Editing an antibody Fv against a rhodanese domain-containing protein

The target was a rhodanese domain-containing protein from Bacillota: MNTISIYELKKISSPIIIDIRDNYSYSISHVKNAINIPYYNLLNNYSHYLNKNKRYYLYCEEGKQSLEISKRLNAFGYDTLSITGGFISFK

The starting Fv was: VH: EVQLVESGGSVVQPGRALRLSCAASGITVSSYIMYWVRQAPGKGLEWLGYINPGSDSTYYADSVKGRFTISRDNSKNTLYLQMNSLRIEDTAVYYCAKEQFDPELKAVYMDVWGQGTTVTVSS VL: QSVLTQPRSVSGSPGQSVTISCTGTSSDVWIDYPFSWYQQHPGKAPKFMIYDDRFRSSGVPDRFSGSKSGNTASLIISGLQAEDEADYYCSSVDENDLRVFGGGTQLTVL

The predicted pose of the binder on its target:
Amino acid sequence: MNTISIYELKKISSPIIIDIRDNYSYSISHVKNAINIPYYNLLNNYSHYLNKNKRYYLYCEEGKQSLEISKRLNAFGYDTLSITGGFISFK
Amino acid sequence: EVQLVESGGSVVQPGRALRLSCAASGITVSSYIMYWVRQAPGKGLEWLGYINPGSDSTYYADSVKGRFTISRDNSKNTLYLQMNSLRIEDTAVYYCAKEQFDPELKAVYMDVWGQGTTVTVSS
Amino acid sequence: QSVLTQPRSVSGSPGQSVTISCTGTSSDVWIDYPFSWYQQHPGKAPKFMIYDDRFRSSGVPDRFSGSKSGNTASLIISGLQAEDEADYYCSSVDENDLRVFGGGTQLTVL
């Protein structure tokens, strides 16, 4: 399972949320407490940013790119979930 | 030194058109998101719209959508506001402003403003 | 934040502190909408003062500070001086990431 809905996400205490959009998009507005790690930085350096013992919730703008990278990271032994519908779904 | 200078403000009758200019120095206008903002006499600031770098795609506030057009002439380093079907409520000082993006701080803001040009629409 | 509400006016005496509030009408609890603050003296263009809720622009005195709690931003001016008499505008973005301004607050230094 690689996805989580916002409804389910709301039930999680202190989730580690990663915004994989570019720095500009994050600077305009973002999910509270989200950490900005742009897609290509995360893809190329994930072992620098992520700990296999923690669960991460990823979002992009619409949910497509975050689902793609979540599947890839989980294939490498990470524990990630893509937030369905991306940043747009929080608005 | 970055400077923005608006010009073209005048007194016009309702229904007429007017084009404002914003001449830039110290920056290349095509590299930044550029805004138009107005301020009616005794009123607050009202965002009107912006133009994106590169693509020149534009976005407008509902109050002016369909009547105002933002454009840019890169060879003259100048931003324009074409105002059609002017109304008395369009009377204002018109400012252009530059967006600044700081990728280290992950912050976006309007750092440089022109001094404004006055448009008066009266019958 | 579709509409940003500011008090119409505030006043203070030299040396006092004043706070100017700016409240968004959106109750969106999930999204962090950064606020900025602009100062405008009569007949002058707005001057950029505060970005990302709390950081001062270059050259802005440290008696100006900003904060945010929920959807309410605050501009705090300590050690009030006569030259601080001006109009103050907050700004943020709406749900479509379009820039919005508050209605402005007139600060009078008595």

All structures and changes in binding described here were predicted by computation, and none was measured.

Round 1 tried heavy-chain F101L + light-chain P34I (numbering runs sequentially along each chain). F101, in CDR-H3, lay against target N23, Y24 and S27, and P34, in CDR-L1, against target I28. The pair was strongly disfavored by the calculation, and the starting design remained the incumbent. No reliable bound arrangement emerged. Losing the aromatic ring or the proline's backbone constraint could each have been responsible.

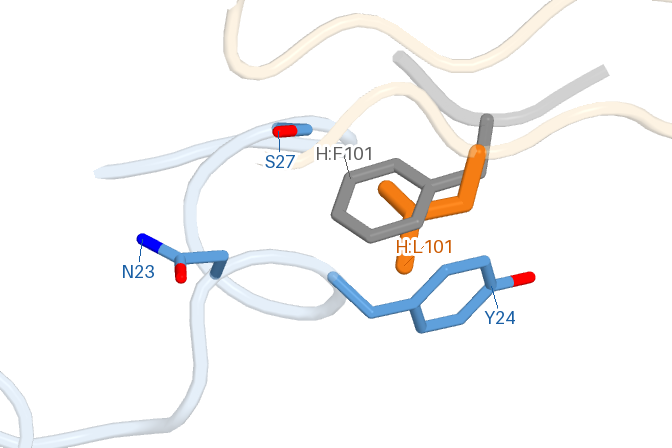
Heavy-chain F101L beside target N23, Y24 and S27, with the old side chain gray, the new one orange and target residues blue. Here and below, any dashes link polar atoms that lie close in one sampled model; a bond that most other predictions lack is treated as absent in the text.

Round 2 made light-chain D97Y in CDR-L3. The aspartate had touched target I28, hydrogen-bonded to S29 and formed a salt bridge with K91. The result was a predicted loss, and the edit was dropped. The tyrosine rested on target I28, F87 and K91 and hydrogen-bonded to E61 and K91, while light-chain D32 stopped packing against target H30. The new contacts apparently could not replace the charge pair.

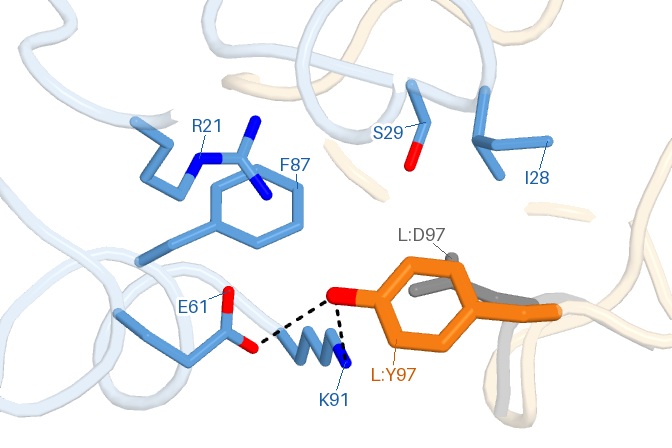
Light-chain D97Y with target I28, S29, E61, F87 and K91.

Round 3 introduced light-chain F35K at a CDR-L1 position with no steady target contact. The modelled interaction got stronger, and this variant became the incumbent. The lysine made no steady contact either, but light-chain D28 gained a backbone hydrogen bond to target K32 and light-chain D97 lost its bond to target S29. The effect was probably indirect, perhaps through the way the loop sat.

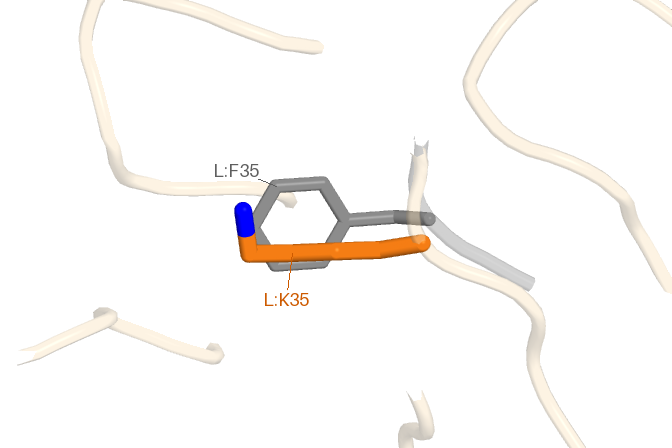
Light-chain F35K, with no target residue near enough to be drawn.

Round 4 combined heavy-chain K106R + light-chain V93H. K106, in CDR-H3, had leaned on target Y26 and bonded through its backbone to S27, while V93, in CDR-L3, touched target I28. The pair was superior by the score, and both edits were carried forward. H93 still touched I28, and R106 kept the lysine's contacts while adding hydrogen bonds to the side chain and backbone of target N36. Heavy-chain A107 also gained a backbone bond to target S27, and light-chain D32 a bond to target H30. Arginine's several hydrogen-bond donors plausibly suited N36, but neither edit could be credited separately.

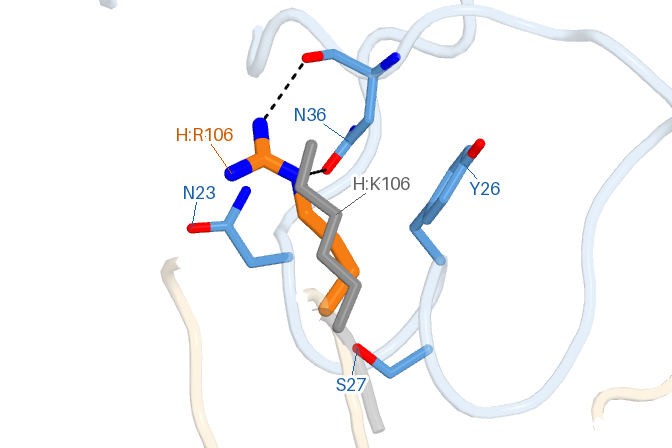
Heavy-chain K106R with target N23, Y26, S27 and N36.

Round 5 tested heavy-chain R106G + light-chain V29I. R106 had engaged target Y26, S27 and N36, and V29, in CDR-L1, had made a backbone hydrogen bond to target K32. The calculation disfavored the pair, so the incumbent stood. I29 kept its bond, whereas G106 retained only the backbone bond to S27, and heavy-chain A107 lost its own. Removing the side chain at 106 seemed the likelier cause, although it was not isolated.

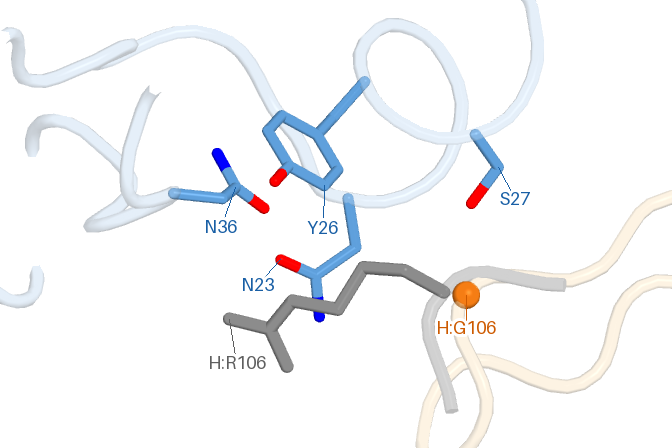
Heavy-chain R106G with target N23, Y26, S27 and N36.

Round 6 lengthened a CDR-L1 side chain with light-chain D32E. The aspartate had packed against H30 and K32 in a target loop, bonding to H30 both backbone to backbone and through a further hydrogen bond. Predicted binding was essentially unchanged, and the edit was not kept. Glutamate preserved the backbone pairing and the packing but lost the extra bond, which therefore seemed dispensable.

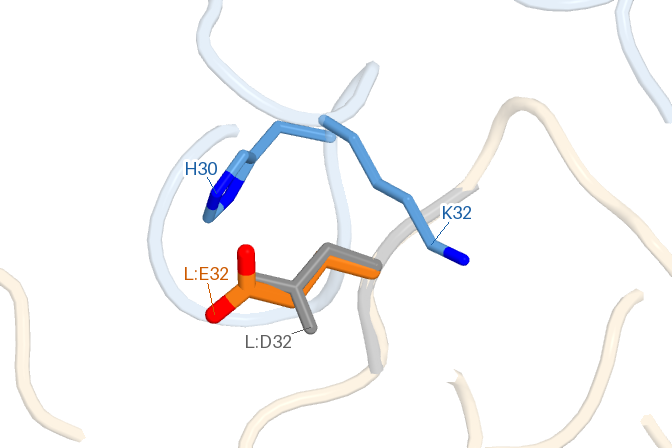
Light-chain D32E with target H30 and K32.

Round 7 reversed the charge of the same residue, next to target H30 and K32, with light-chain D32K. This brought a large predicted loss and was discarded. The complex could not be modelled with confidence. A long, positive side chain may have been repelled by target K32.

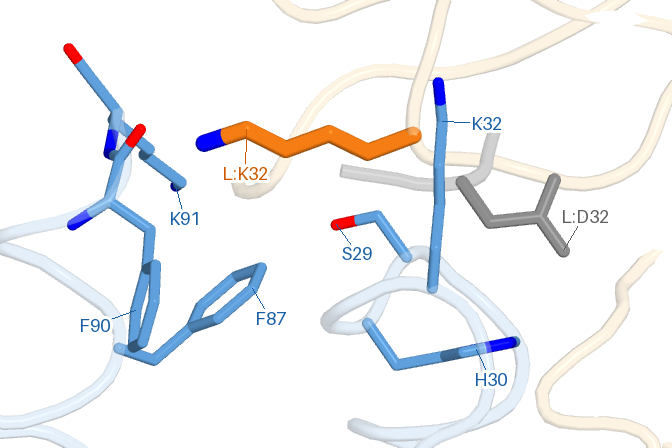
Light-chain D32K laid onto the incumbent's pose, near target H30 and K32.

Round 8 tried light-chain D32S, shortening and neutralizing that partner of target H30 and K32. The variant was about level by the score, and aspartate stayed. Serine kept the backbone pairing with H30 and touched both residues. The position evidently did not need a negative charge, and its main chain may have done most of the work.

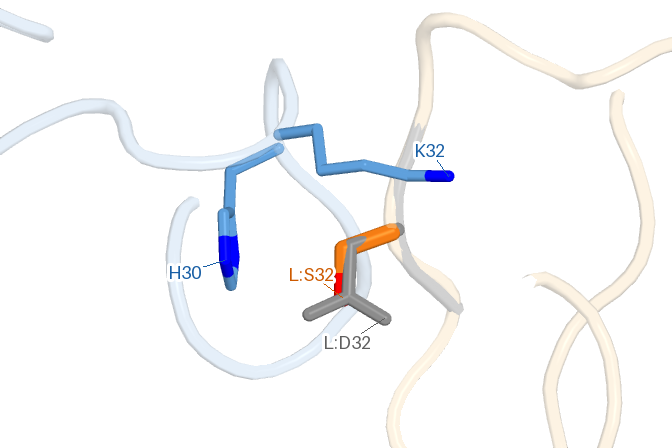
Light-chain D32S with target H30 and K32.

Round 9 joined light-chain W30E + D32N. W30, in CDR-L1, had rested on the target's helical residues L9, K10 and F90 and paired its backbone with K32, while D32 held target H30 and touched K32. The calculation heavily disfavored the combination, which was set aside. It yielded no trustworthy pose. Since position 32 had accepted serine and glutamate, suspicion fell on exchanging a broad aromatic ring for a charge on a largely hydrophobic patch, though W30E was not tested alone.

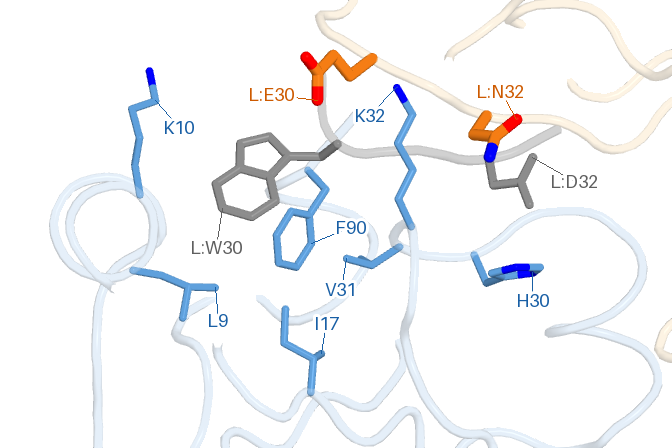
Light-chain W30E + D32N laid onto the incumbent's pose, near target L9, K10, H30, K32 and F90.

Round 10 paired light-chain D32E + Y33A. D32 had contacted target H30 and K32, and its CDR-L1 neighbor Y33 had covered target S29. The modelled interaction became much weaker, and neither edit was retained. A33 only grazed target I28 and S29, and E32 kept its backbone pairing and packing with H30 but no longer lay against K32. Because D32E alone had been neutral, the missing ring at 33 was the probable cause.

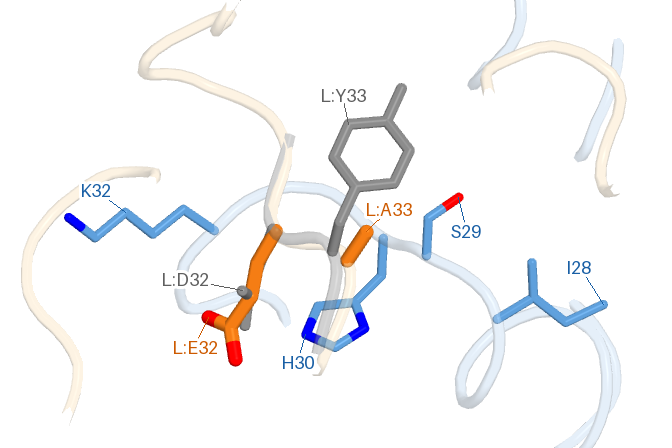
Light-chain D32E + Y33A with target I28, S29, H30 and K32.

Round 11 made light-chain I31N in CDR-L1, where isoleucine had nestled against target F87, F90 and K91. The variant was far inferior by the score and was dropped. No dependable binding mode was found. A polar amide was presumably a poor partner for two phenylalanine rings, which offer it little in return for shedding water.

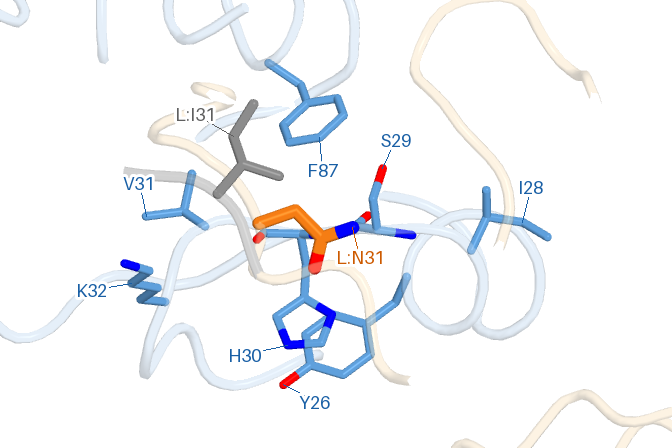
Light-chain I31N laid onto the incumbent's pose, near target I28, H30, V31 and F87.

Round 12 placed heavy-chain R106V at the position that contacted target Y26, S27 and N36. A large predicted loss followed, leaving the incumbent in place. The model did not settle on a convincing complex. A purely nonpolar side chain may have been ill suited to these polar surroundings.

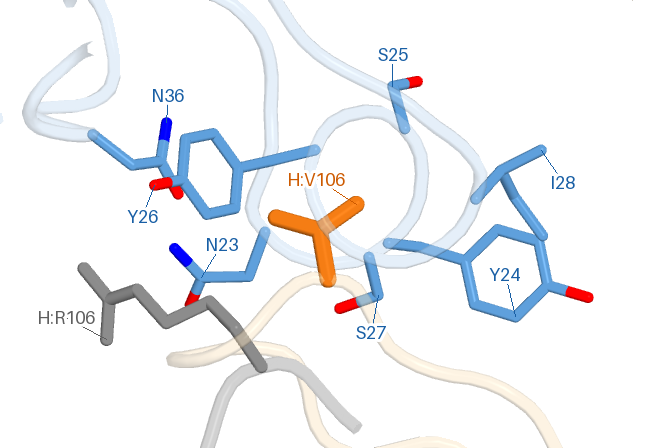
Heavy-chain R106V laid onto the incumbent's pose, near target N23, Y26, S27 and N36.

Round 13 used light-chain Y33F to remove the hydroxyl from the ring lying on target S29. The calculation showed no real preference, so tyrosine remained. Phenylalanine covered S29 in the same way. Together with round 10, this suggested that the ring mattered and the hydroxyl did not.

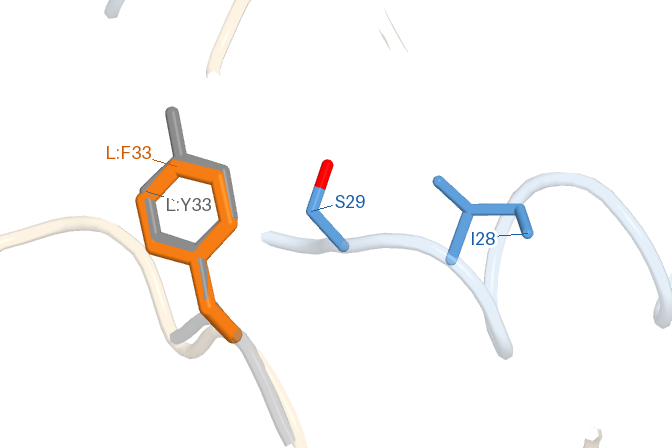
Light-chain Y33F with target I28 and S29.

Round 14 tested heavy-chain R106T, again replacing the arginine that touched target Y26 and bonded to S27 and N36. The modelled interaction stayed about as strong, and the edit was not adopted. Threonine packed against target N23, Y26 and S27 without the arginine's hydrogen bonds, and heavy-chain A107 lost its bond to S27. The N36 bonds were therefore not essential. Threonine and valine are similar in shape, so polarity may have separated their outcomes, although the contacts did not show how.

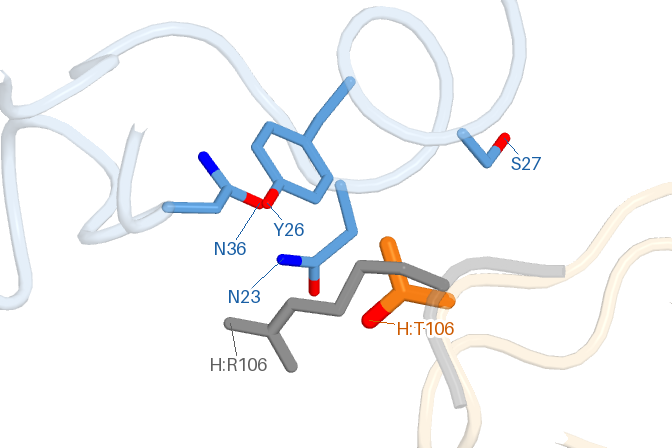
Heavy-chain R106T with target N23, Y26, S27 and N36.

Round 15 made light-chain V29D, where valine's only contact had been a backbone hydrogen bond to target K32. The edit was favored by the calculation and entered the incumbent. D29 kept that bond, and light-chain W30 gained contact with target V31. A negative charge near K32 may have helped, but no salt bridge appeared, so a small shift of the loop was also plausible.

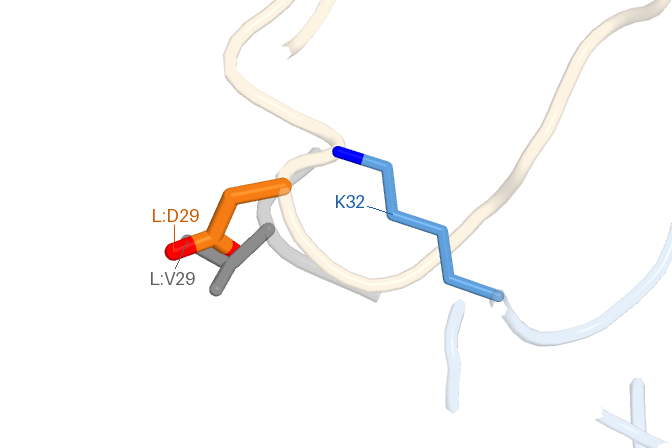
Light-chain V29D with target K32.

Round 16 shortened a CDR-H3 side chain with heavy-chain E99D. The glutamate had both touched and hydrogen-bonded to target Y24. The modelled interaction got far weaker, and glutamate was retained. D99 had no steady target contact. Heavy-chain R106 and A107 both lost their backbone bonds to target S27, although R106 gained packing against target N36. With the charge unchanged, the likely problem was reach: one methylene fewer seemed to release Y24 and unsettle the loop.

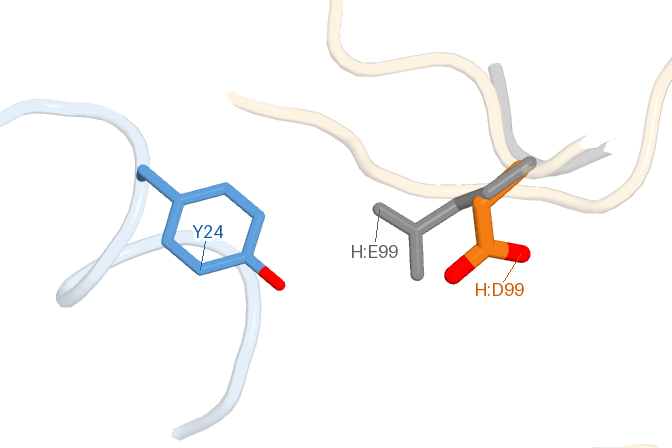
Heavy-chain E99D with target Y24.

Round 17 tried heavy-chain F101V, replacing the ring that by then lay on target N23 and Y24. This was much inferior by the score and was not carried forward. Valine touched only Y24. Heavy-chain I33 picked up contact with that tyrosine, but heavy-chain E99 stopped packing against it, and heavy-chain R106 lost both bonds to target N36. A broad aromatic face was probably needed to seat CDR-H3, which would also fit round 1.

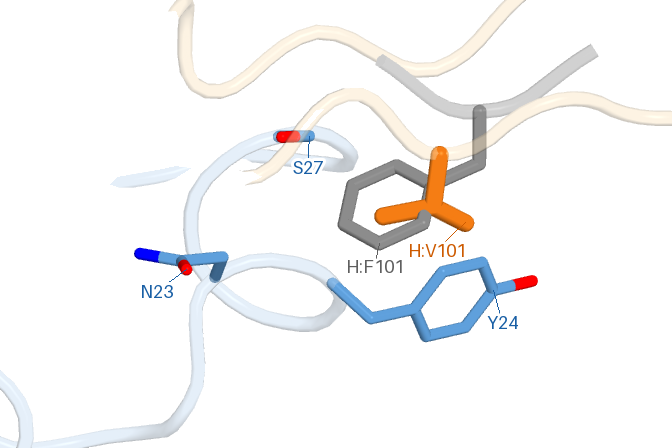
Heavy-chain F101V with target N23, Y24 and S27.

Round 18 combined light-chain D29L + P34D. D29 had made the backbone bond to target K32, and P34 only brushed target S27, I28, S29 and H30. The outcome was a large predicted loss, and the incumbent was unchanged. L29 was left with a glancing contact to K32, and D34 with one to S27. Heavy-chain R106 and A107 lost their backbone bonds to target S27, and light-chain D32 lost its extra bond to target H30. Such widespread changes suggested that the proline had shaped CDR-L1, but the two edits could not be separated.

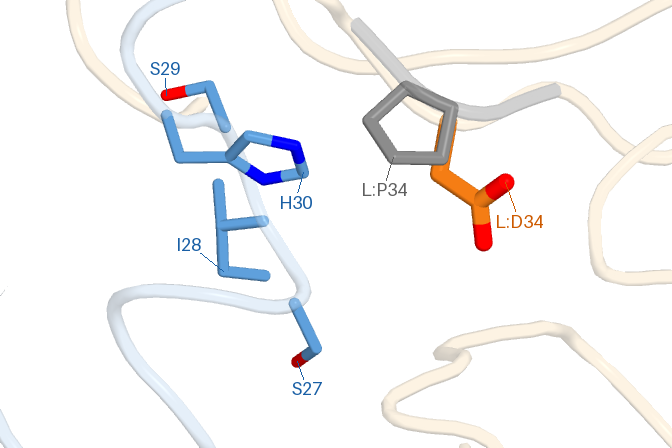
Light-chain P34D with target S27, I28, S29 and H30.

The best design overall came from round 15 and carried heavy-chain K106R and light-chain V29D + F35K + V93H. It was far superior to the start by the score, and its interface was predicted with confidence. Its sequence was: VH: EVQLVESGGSVVQPGRALRLSCAASGITVSSYIMYWVRQAPGKGLEWLGYINPGSDSTYYADSVKGRFTISRDNSKNTLYLQMNSLRIEDTAVYYCAKEQFDPELRAVYMDVWGQGTTVTVSS VL: QSVLTQPRSVSGSPGQSVTISCTGTSSDDWIDYPKSWYQQHPGKAPKFMIYDDRFRSSGVPDRFSGSKSGNTASLIISGLQAEDEADYYCSSHDENDLRVFGGGTQLTVL

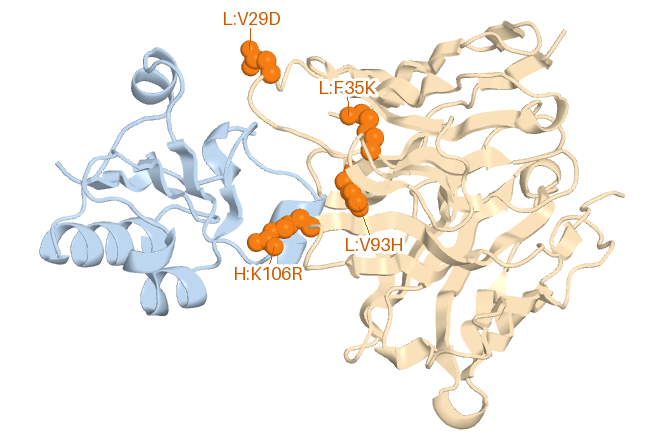
The whole final complex, with the target pale blue, the binder pale orange and side chains that differ from the start as orange spheres.

Against the target's helical N23, Y24 and S27, the predictions favored an aromatic ring at heavy-chain 101 and the full reach of glutamate at heavy-chain 99. Near target Y26 and N36, they favored a polar side chain at heavy-chain 106, either arginine or threonine, and argued against valine and probably glycine. For the patch formed by target L9, F87 and F90, they favored hydrophobic isoleucine at light-chain 31 and, less certainly, tryptophan at light-chain 30, over polar or charged replacements.

Along the target's S29 to K32 loop, the predictions favored preserving the backbone hydrogen bonds, with aspartate at light-chain 29, an aromatic ring at 33, and an acidic or small polar residue at 32, where lysine should be avoided. Target K91 was better matched by aspartate than by tyrosine at light-chain 97. Away from direct contact, lysine was favored over phenylalanine at light-chain 35. Histidine at light-chain 93 and proline at light-chain 34 also belonged to the favored design, though both positions were only ever edited alongside another.